# Binder edits at the surface of a Bacteroidota transferase

The binder, an 88-residue helical miniprotein, covers a loop-rich surface of a Bacteroidota transferase, with aromatic side chains, exposed backbone and part of the C-terminal tail. All structures and binding outcomes here come from computation, not experiment.

Target sequence: MKEIYALGVGHNTPVFIDLAESCGYKIAGLYHYNSERTNEFDHGFKILGSFDDLFDEDNSLTDKNFLLTMGNNEIRKTLTHKIVQKGGKVPTIIHPSAIISRFAKISNTGVYISAFSHIQADTIIDEGVIILSGVNISHTNHIHPYCFIAGGATIGAYTELEDEVFVGQGALTISGKVSKIGRKAYIGARSLVTKSINPNSIVKGSPAKTISCNNMNL

Starting binder: SRSAELAERLLKAKSRSEIKSVAAEILEEAKKRGEEVIYDLLAEVPPEDEAFNNLMKTLLSFNDRYGGFDDVDDEELEMAIEEYEKSR

Folding the sequences together gives this model.
Amino acid sequence: MKEIYALGVGHNTPVFIDLAESCGYKIAGLYHYNSERTNEFDHGFKILGSFDDLFDEDNSLTDKNFLLTMGNNEIRKTLTHKIVQKGGKVPTIIHPSAIISRFAKISNTGVYISAFSHIQADTIIDEGVIILSGVNISHTNHIHPYCFIAGGATIGAYTELEDEVFVGQGALTISGKVSKIGRKAYIGARSLVTKSINPNSIVKGSPAKTISCNNMNL
Amino acid sequence: SRSAELAERLLKAKSRSEIKSVAAEILEEAKKRGEEVIYDLLAEVPPEDEAFNNLMKTLLSFNDRYGGFDDVDDEELEMAIEEYEKSR
């Protein structure tokens, strides 16, 4: 049984623990962002220390596996890079019920693919991407590092999602009409995206519209 | 307006304690009135204010990932507030 340590003690931590356990991992312990809960238990797992304890100069991470249990893209990116820099691993974890095309290419680092998701042909999934349950990723997509795709979303074909894009629950992007979703773009839940989205943009609705600033003097 | 007031208070907040207090008010309002509270705040501040935008995206994401504003991840919230403070 492969051991894995979890970073994070939040409401969603058990969801990622379930995913890791579905692939035969045993949770060896948890790490919390500060020291306030050290030695407490959460869902029966011991909180071994803080992130500072984990990344202490004297603490070797070599040959250890780590599970990141937070949804924030930039936080996962930072923690993954720190773990890898100290010799640790953040293994890709794919639920056994996910359907992955043999023509897809999926990074071995930090990709989480939850139950009943489908990754179709010629799609490339880069490191740190989270794909929650019931997501359909069509063919010929490139999903750049540390994107988050929430449950029930559908990504159409021929689409490039740049780094750290967030796709909300049940959102839909239209094949052929959406070619690029810019870096750090935010797509609100259940949005219908019918055209490419600029970097850092926040869109919502059906059809999706960019949020505009109303106050010119703030 | 309430949104303009909250946005101004957040932009003027200097300490982590102040930022956290305003974020808690925003989340409590969103819990009662829904995600439109966050979208209204986004409309009050230029999108070029990346720190403000990133914090609002974090708050909004609690609604758009799972169980709405009743399912706030306190750990992620605290880390996001810390990042906002550093970026100011």

Binder helix 3 lies along the target's tail near I211, helix 4 crosses target F166 and Y186, and the following loop and helix 5 reach target H11, Y33 and N72. Each step edits the binder and is compared with the current lead, initially the starting design.

## Step 1: T58D

Binder T58, in helix 4, hydrogen-bonds to target N72. With T58D, the predicted hold on the target is essentially unchanged, and the edit is set aside. Aspartate keeps the same bond, while contacts elsewhere are both gained and lost.

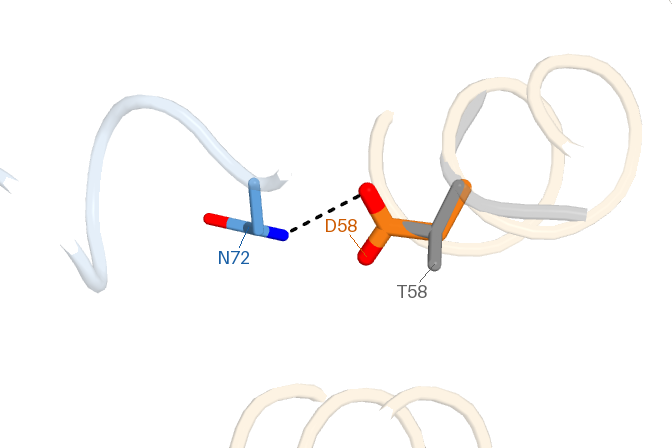
T58D beside target N72, with the old side chain gray, the new one orange and the target blue. Only one of the repeated predictions is pictured each time, with dashes for its possible hydrogen bonds; only those that persist from model to model count as bonds in the text.

## Step 2: L10I, L41I, A43K and E83M

Binder L10 and L41 have no steady target contact. A43, in helix 3, shares a backbone hydrogen bond with target N214, and E83, in helix 5, sits near target E74. These edits are predicted to strengthen binding, and all enter the current lead.

The isoleucines make no steady contact either. K43 keeps the backbone bond and packs against target I211, while M83 rests on target E74 and I75. Added packing and relief of like-charge repulsion are plausible causes, but no edit is isolated.

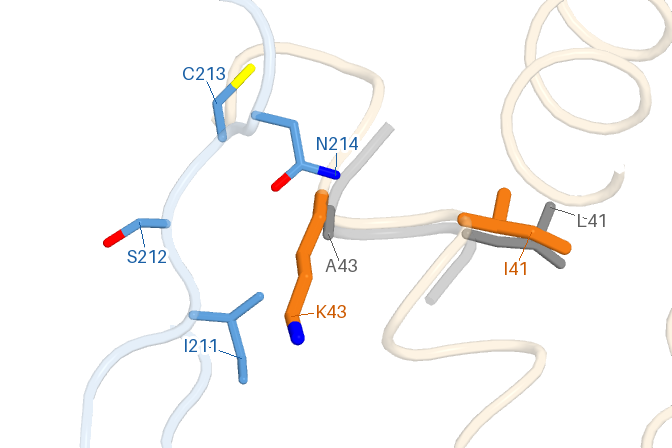
A43K and L41I, with target I211 through N214.

## Step 3: K57G and S61K

In helix 4, binder K57 bonds to the backbone of target K184 and N200 and lies across Y186 and I202. S61 touches target F166 and bonds to Y186 through its backbone. The pair weakens the modelled interaction and is dropped.

K61 gains a bond to the target G71 backbone, but G57 only grazes Y186, and binder L60 and D64 lose contacts with that ring. Removing the long side chain at 57 may cost more than K61 returns.

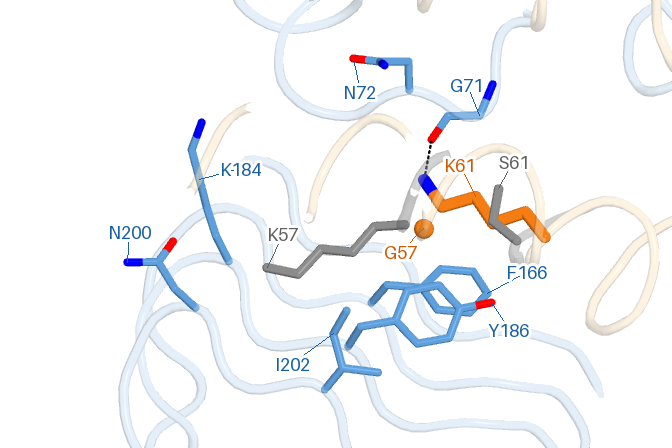
S61K and K57G, with target G71, F166, Y186 and I202.

## Step 4: S61M and D73H

Binder S61 contacts target F166 and Y186, while loop residue D73 brushes target G10, H11 and N12. With these edits, the predicted hold loosens, so neither is kept.

M61 adds packing on target G71, H73 has no steady contact, and binder D64 loses its backbone bond to target Q169. A bulkier residue at 61 may displace helix 4, though D73H could also contribute.

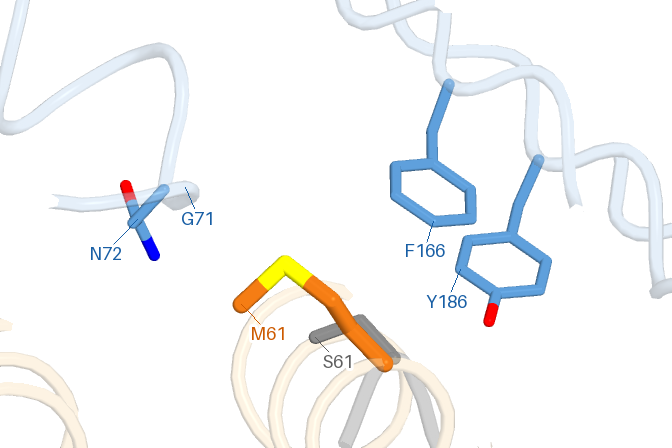
S61M, with target G71, N72, F166 and Y186.

## Step 5: M79L

Binder M79, in helix 5, nestles against target Y33, F51 and I75. M79L is predicted to leave binding about as it is, and methionine stays. Leucine misses F51 but retains the other two, suggesting that either hydrophobic side chain suits this patch.

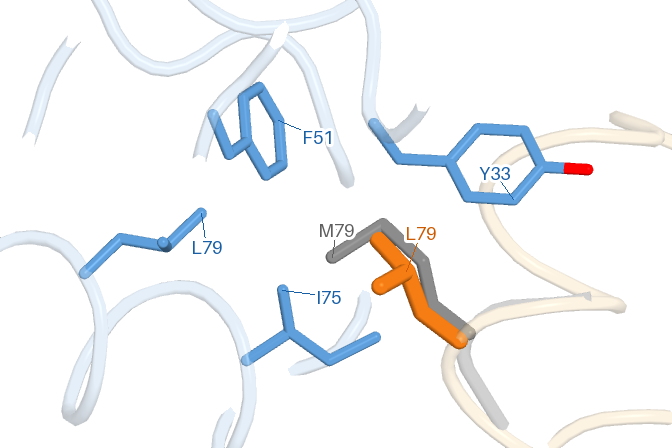
M79L, with target Y33, F51 and I75.

## Step 6: V45M and E76H

Binder loop residue V45 grazes target C213. E76, in helix 5, hydrogen-bonds to the backbone of target G71 and N72. The pair greatly weakens the computed interaction and is discarded.

M45 remains peripheral, while H76 touches both target residues without bonding to them. Losing a carboxylate suited to backbone NH groups is the likelier cause.

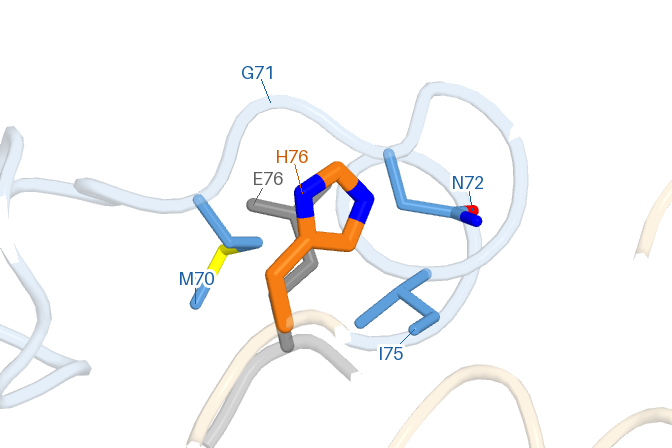
E76H, with target M70, G71, N72 and I75.

## Step 7: T58D

Binder T58 still hydrogen-bonds to target N72 in the current lead. With T58D in this background, the predicted hold tightens, and the edit is carried forward.

D58 keeps that bond, and binder D73 gains a hydrogen bond and packing with target H11. Similar gains appear in step 1, so the contacts do not clearly explain the different outcome.

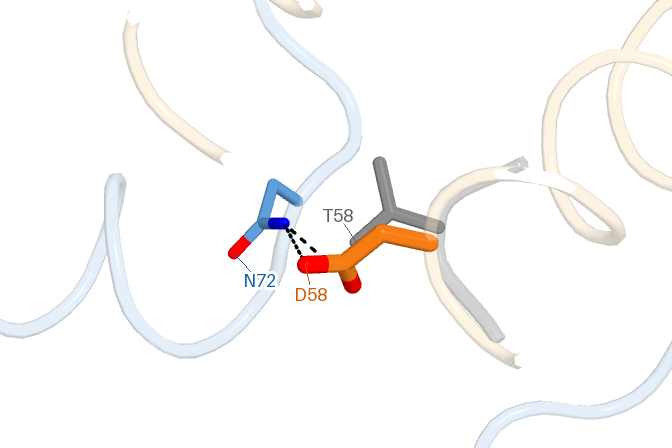
T58D beside target N72.

## Step 8: K43D

Binder K43 packs against target I211 and N214 and shares a backbone bond with N214. K43D is predicted to weaken binding, so lysine stays. Aspartate preserves the bond but loses both packing contacts, probably because it lacks lysine's long aliphatic stem.

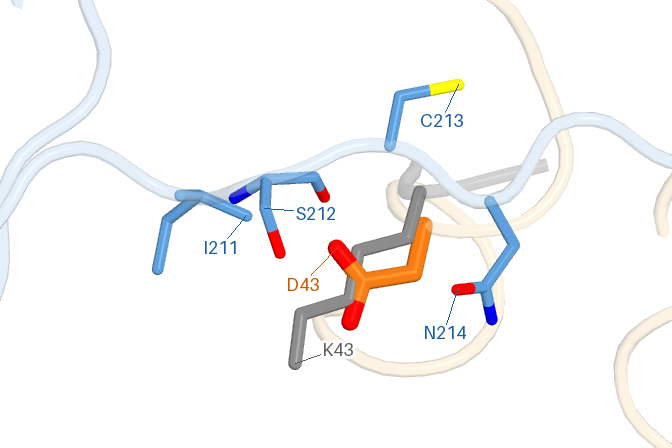
K43D, with target I211 through N214.

## Step 9: K43L and D71E

Binder K43 contacts target I211 and N214, and loop residue D71 rests on target H11. Together the edits weaken the modelled interaction and are not retained.

E71 adds a backbone bond to H11. L43 reaches I211 but loses N214 entirely, hinting that hydrophobicity alone is insufficient at 43.

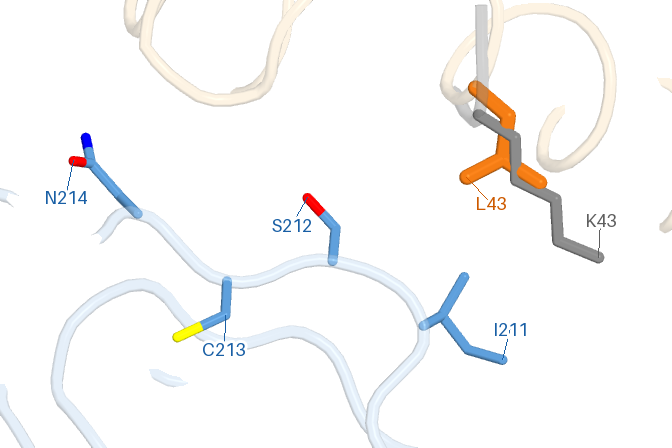
K43L, with target I211 through N214.

## Step 10: E76K

Binder E76 packs against target M70 and N72 and bonds to the G71 and N72 backbone. With E76K, the predicted hold loosens sharply, and the edit is rejected.

Lysine leaves this loop and only skims target N12, while binder D73 and E75 each lose a hydrogen bond. An amine cannot accept bonds from backbone NH groups, which likely explains the loss.

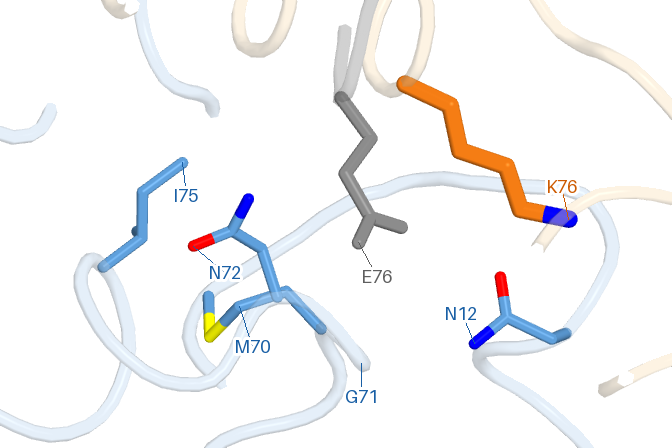
E76K, with target N12, M70, G71 and N72.

## Step 11: A30I and E75D

Binder A30, in helix 2, has no steady target contact. E75, in helix 5, packs against target G8 and Y33 and bonds to the V9 and Y33 backbone. The pair is predicted to weaken binding greatly and is dropped.

I30 stays off the interface. D75 keeps the V9 bond and touches target H32 but loses G8 and Y33, and binder K43 loses contacts with the tail. Aspartate may be too short, although an indirect effect of A30I remains possible.

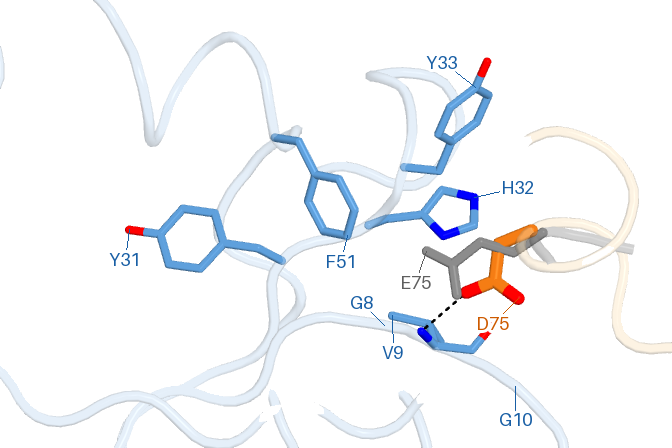
E75D, with target G8, V9, H32 and Y33.

## Step 12: E44Y, D71Q, V72T and E76W

Binder E44 brushes the target's tail, D71 rests on target H11, V72 grazes it, and E76 bonds to the target G71 and N72 backbone. This combination severely weakens the computed interaction and is discarded.

Y44 meets target M216, Q71 bonds to H11, and T72 has no steady contact. W76 packs against target M70 and G71 without hydrogen bonds, again pointing to the missing carboxylate, though the effects cannot be separated.

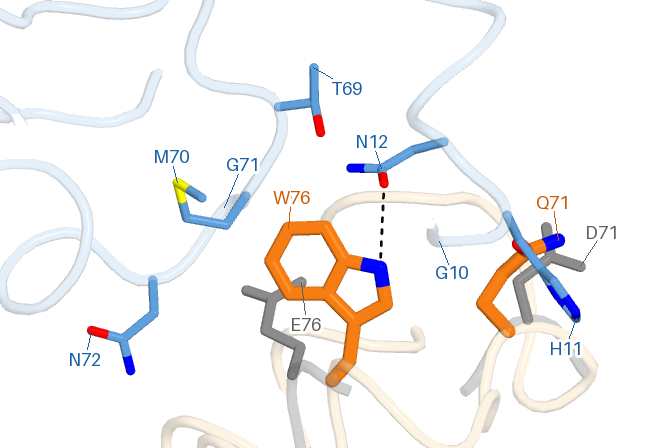
E76W and D71Q, with target H11, M70, G71 and N72.

## Step 13: E76R

Binder E76 engages the target loop from M70 to N72. With E76R, the predicted hold loosens greatly, so glutamate stays. Arginine bonds to target N12 instead, and binder D73 and E75 lose the same bonds as with lysine. The loop appears to favor an acidic partner.

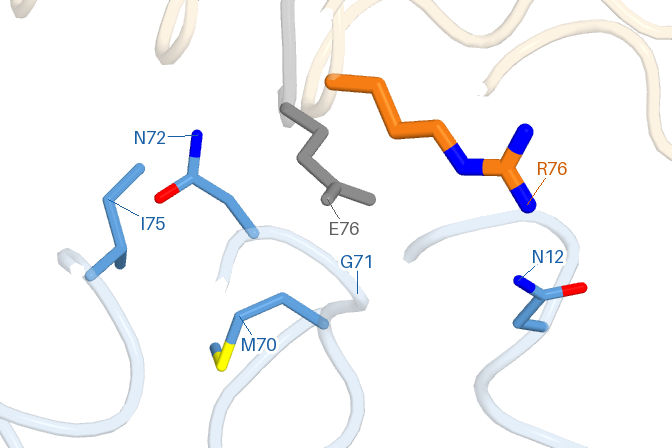
E76R, with target N12, M70, G71 and N72.

## Step 14: L11V, K43R, E44D and E78R

Binder L11 has no steady target contact, K43 packs against target I211 and N214, E44 skims the tail, and E78 rests on target Y33. These edits are predicted to weaken binding, and none is kept.

V11 and D44 add no contacts. R78 gains a hydrogen bond to Y33 and a salt bridge with target E36, but R43 loses I211 and approaches the positive target K204. That lost packing and repulsion may outweigh the gains.

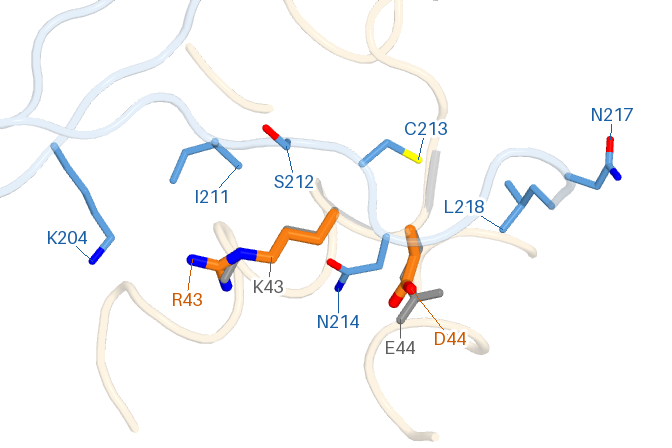
K43R and E44D, with target K204, I211, N214 and L218.

## Step 15: R33K and A80Q

Neither binder R33, in helix 2, nor A80, in helix 5, steadily contacts the target. The pair strengthens the modelled interaction, and both edits join the current lead.

K33 stays off the interface, and Q80 only brushes target N72 and I75. Binder N53 gains a bond to the target N200 backbone, while E76 loses its bond to G71. These shifts offer no clear explanation.

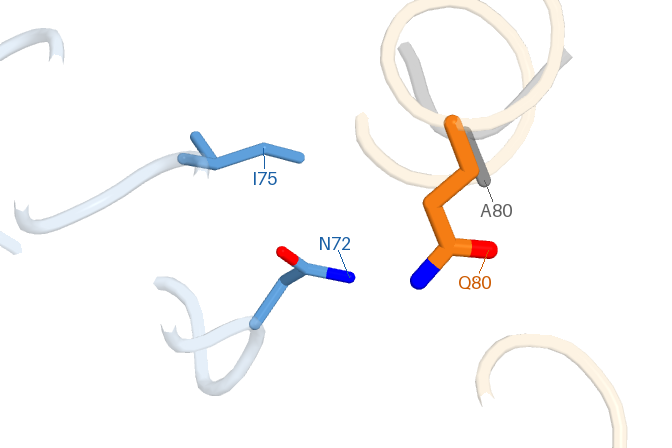
A80Q, with target N72 and I75.

## Step 16: D49N and D71E

Binder loop residue D49 has no steady target contact, while D71 rests on target H11 and bonds to N12. With these edits, the predicted hold is about the same, and the current lead stands. N49 stays clear of the target and E71 keeps both contacts, suggesting that either acid fits at 71.

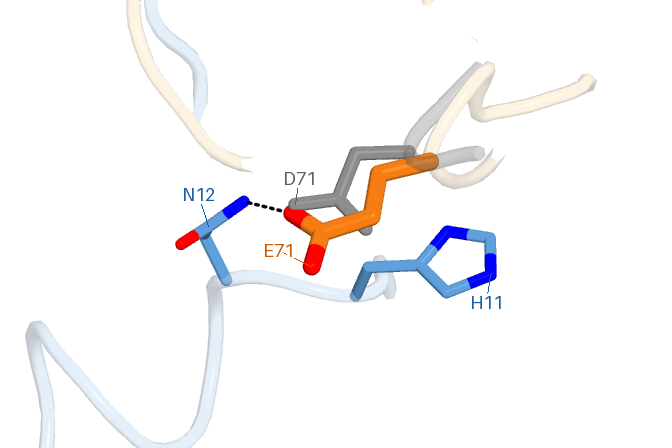
D71E, with target H11 and N12.

## Step 17: R65L and D73A

Binder R65, in helix 4, lies against target G71, F148 and F166. D73 packs against target G10 and H11 and hydrogen-bonds to H11. The pair is predicted to weaken binding greatly and is rejected.

L65 keeps the aromatic contacts but loses G71, A73 has no steady contact, and binder D64 loses packing on target Y186 and G188. The missing H11 bonds probably matter, though either edit could be responsible.

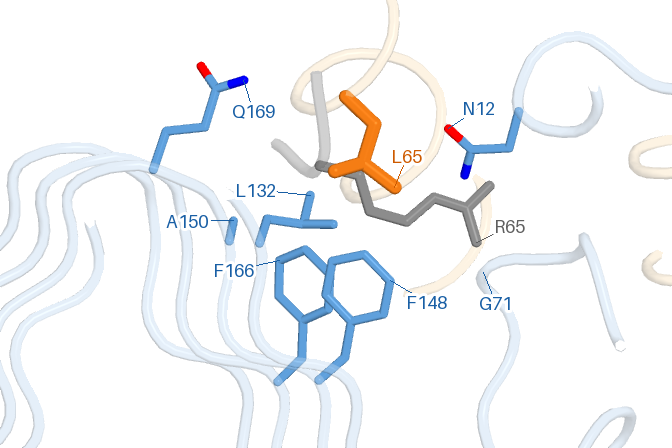
R65L, with target G71, F148 and F166.

## The final design

The best design comes from step 15 and carries L10I, R33K, L41I, A43K, T58D, A80Q and E83M. Its predicted binding is far better than that of the start, and its interface is modelled with confidence.

Final binder: SRSAELAERILKAKSRSEIKSVAAEILEEAKKKGEEVIYDILKEVPPEDEAFNNLMKDLLSFNDRYGGFDDVDDEELEMQIEMYEKSR

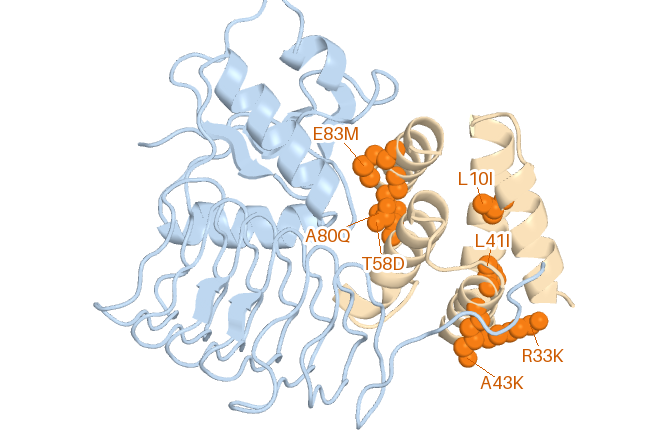
The final complex, with the target pale blue, the binder pale orange and side chains that differ from the start as orange spheres.

## What this target wants from a binder

The predictions favor acidic side chains facing the target's loops. The clearest case is binder E76 at the backbone around target N72, where positive residues fare very poorly alone and aromatic ones do so in combination. Evidence from combined edits also favors a full-length glutamate at binder 75 and aspartate at 73. Aspartate at 58 helps in one of two backgrounds.

Along the target's tail, lysine is preferred at binder 43, reaching both I211 and N214. Over target F166 and Y186, the models favor retaining binder K57, a small residue at 61 and R65, although none is tested alone. Binder L60 and D64, never edited, also carry this patch. Near target I75, binder 79 accepts methionine or leucine, and methionine at 83 avoids a like charge beside target E74.

The predictions argue against shortening the side chains that reach these sites, placing like charges together, or trading hydrogen bonds to the target's backbone for bulk.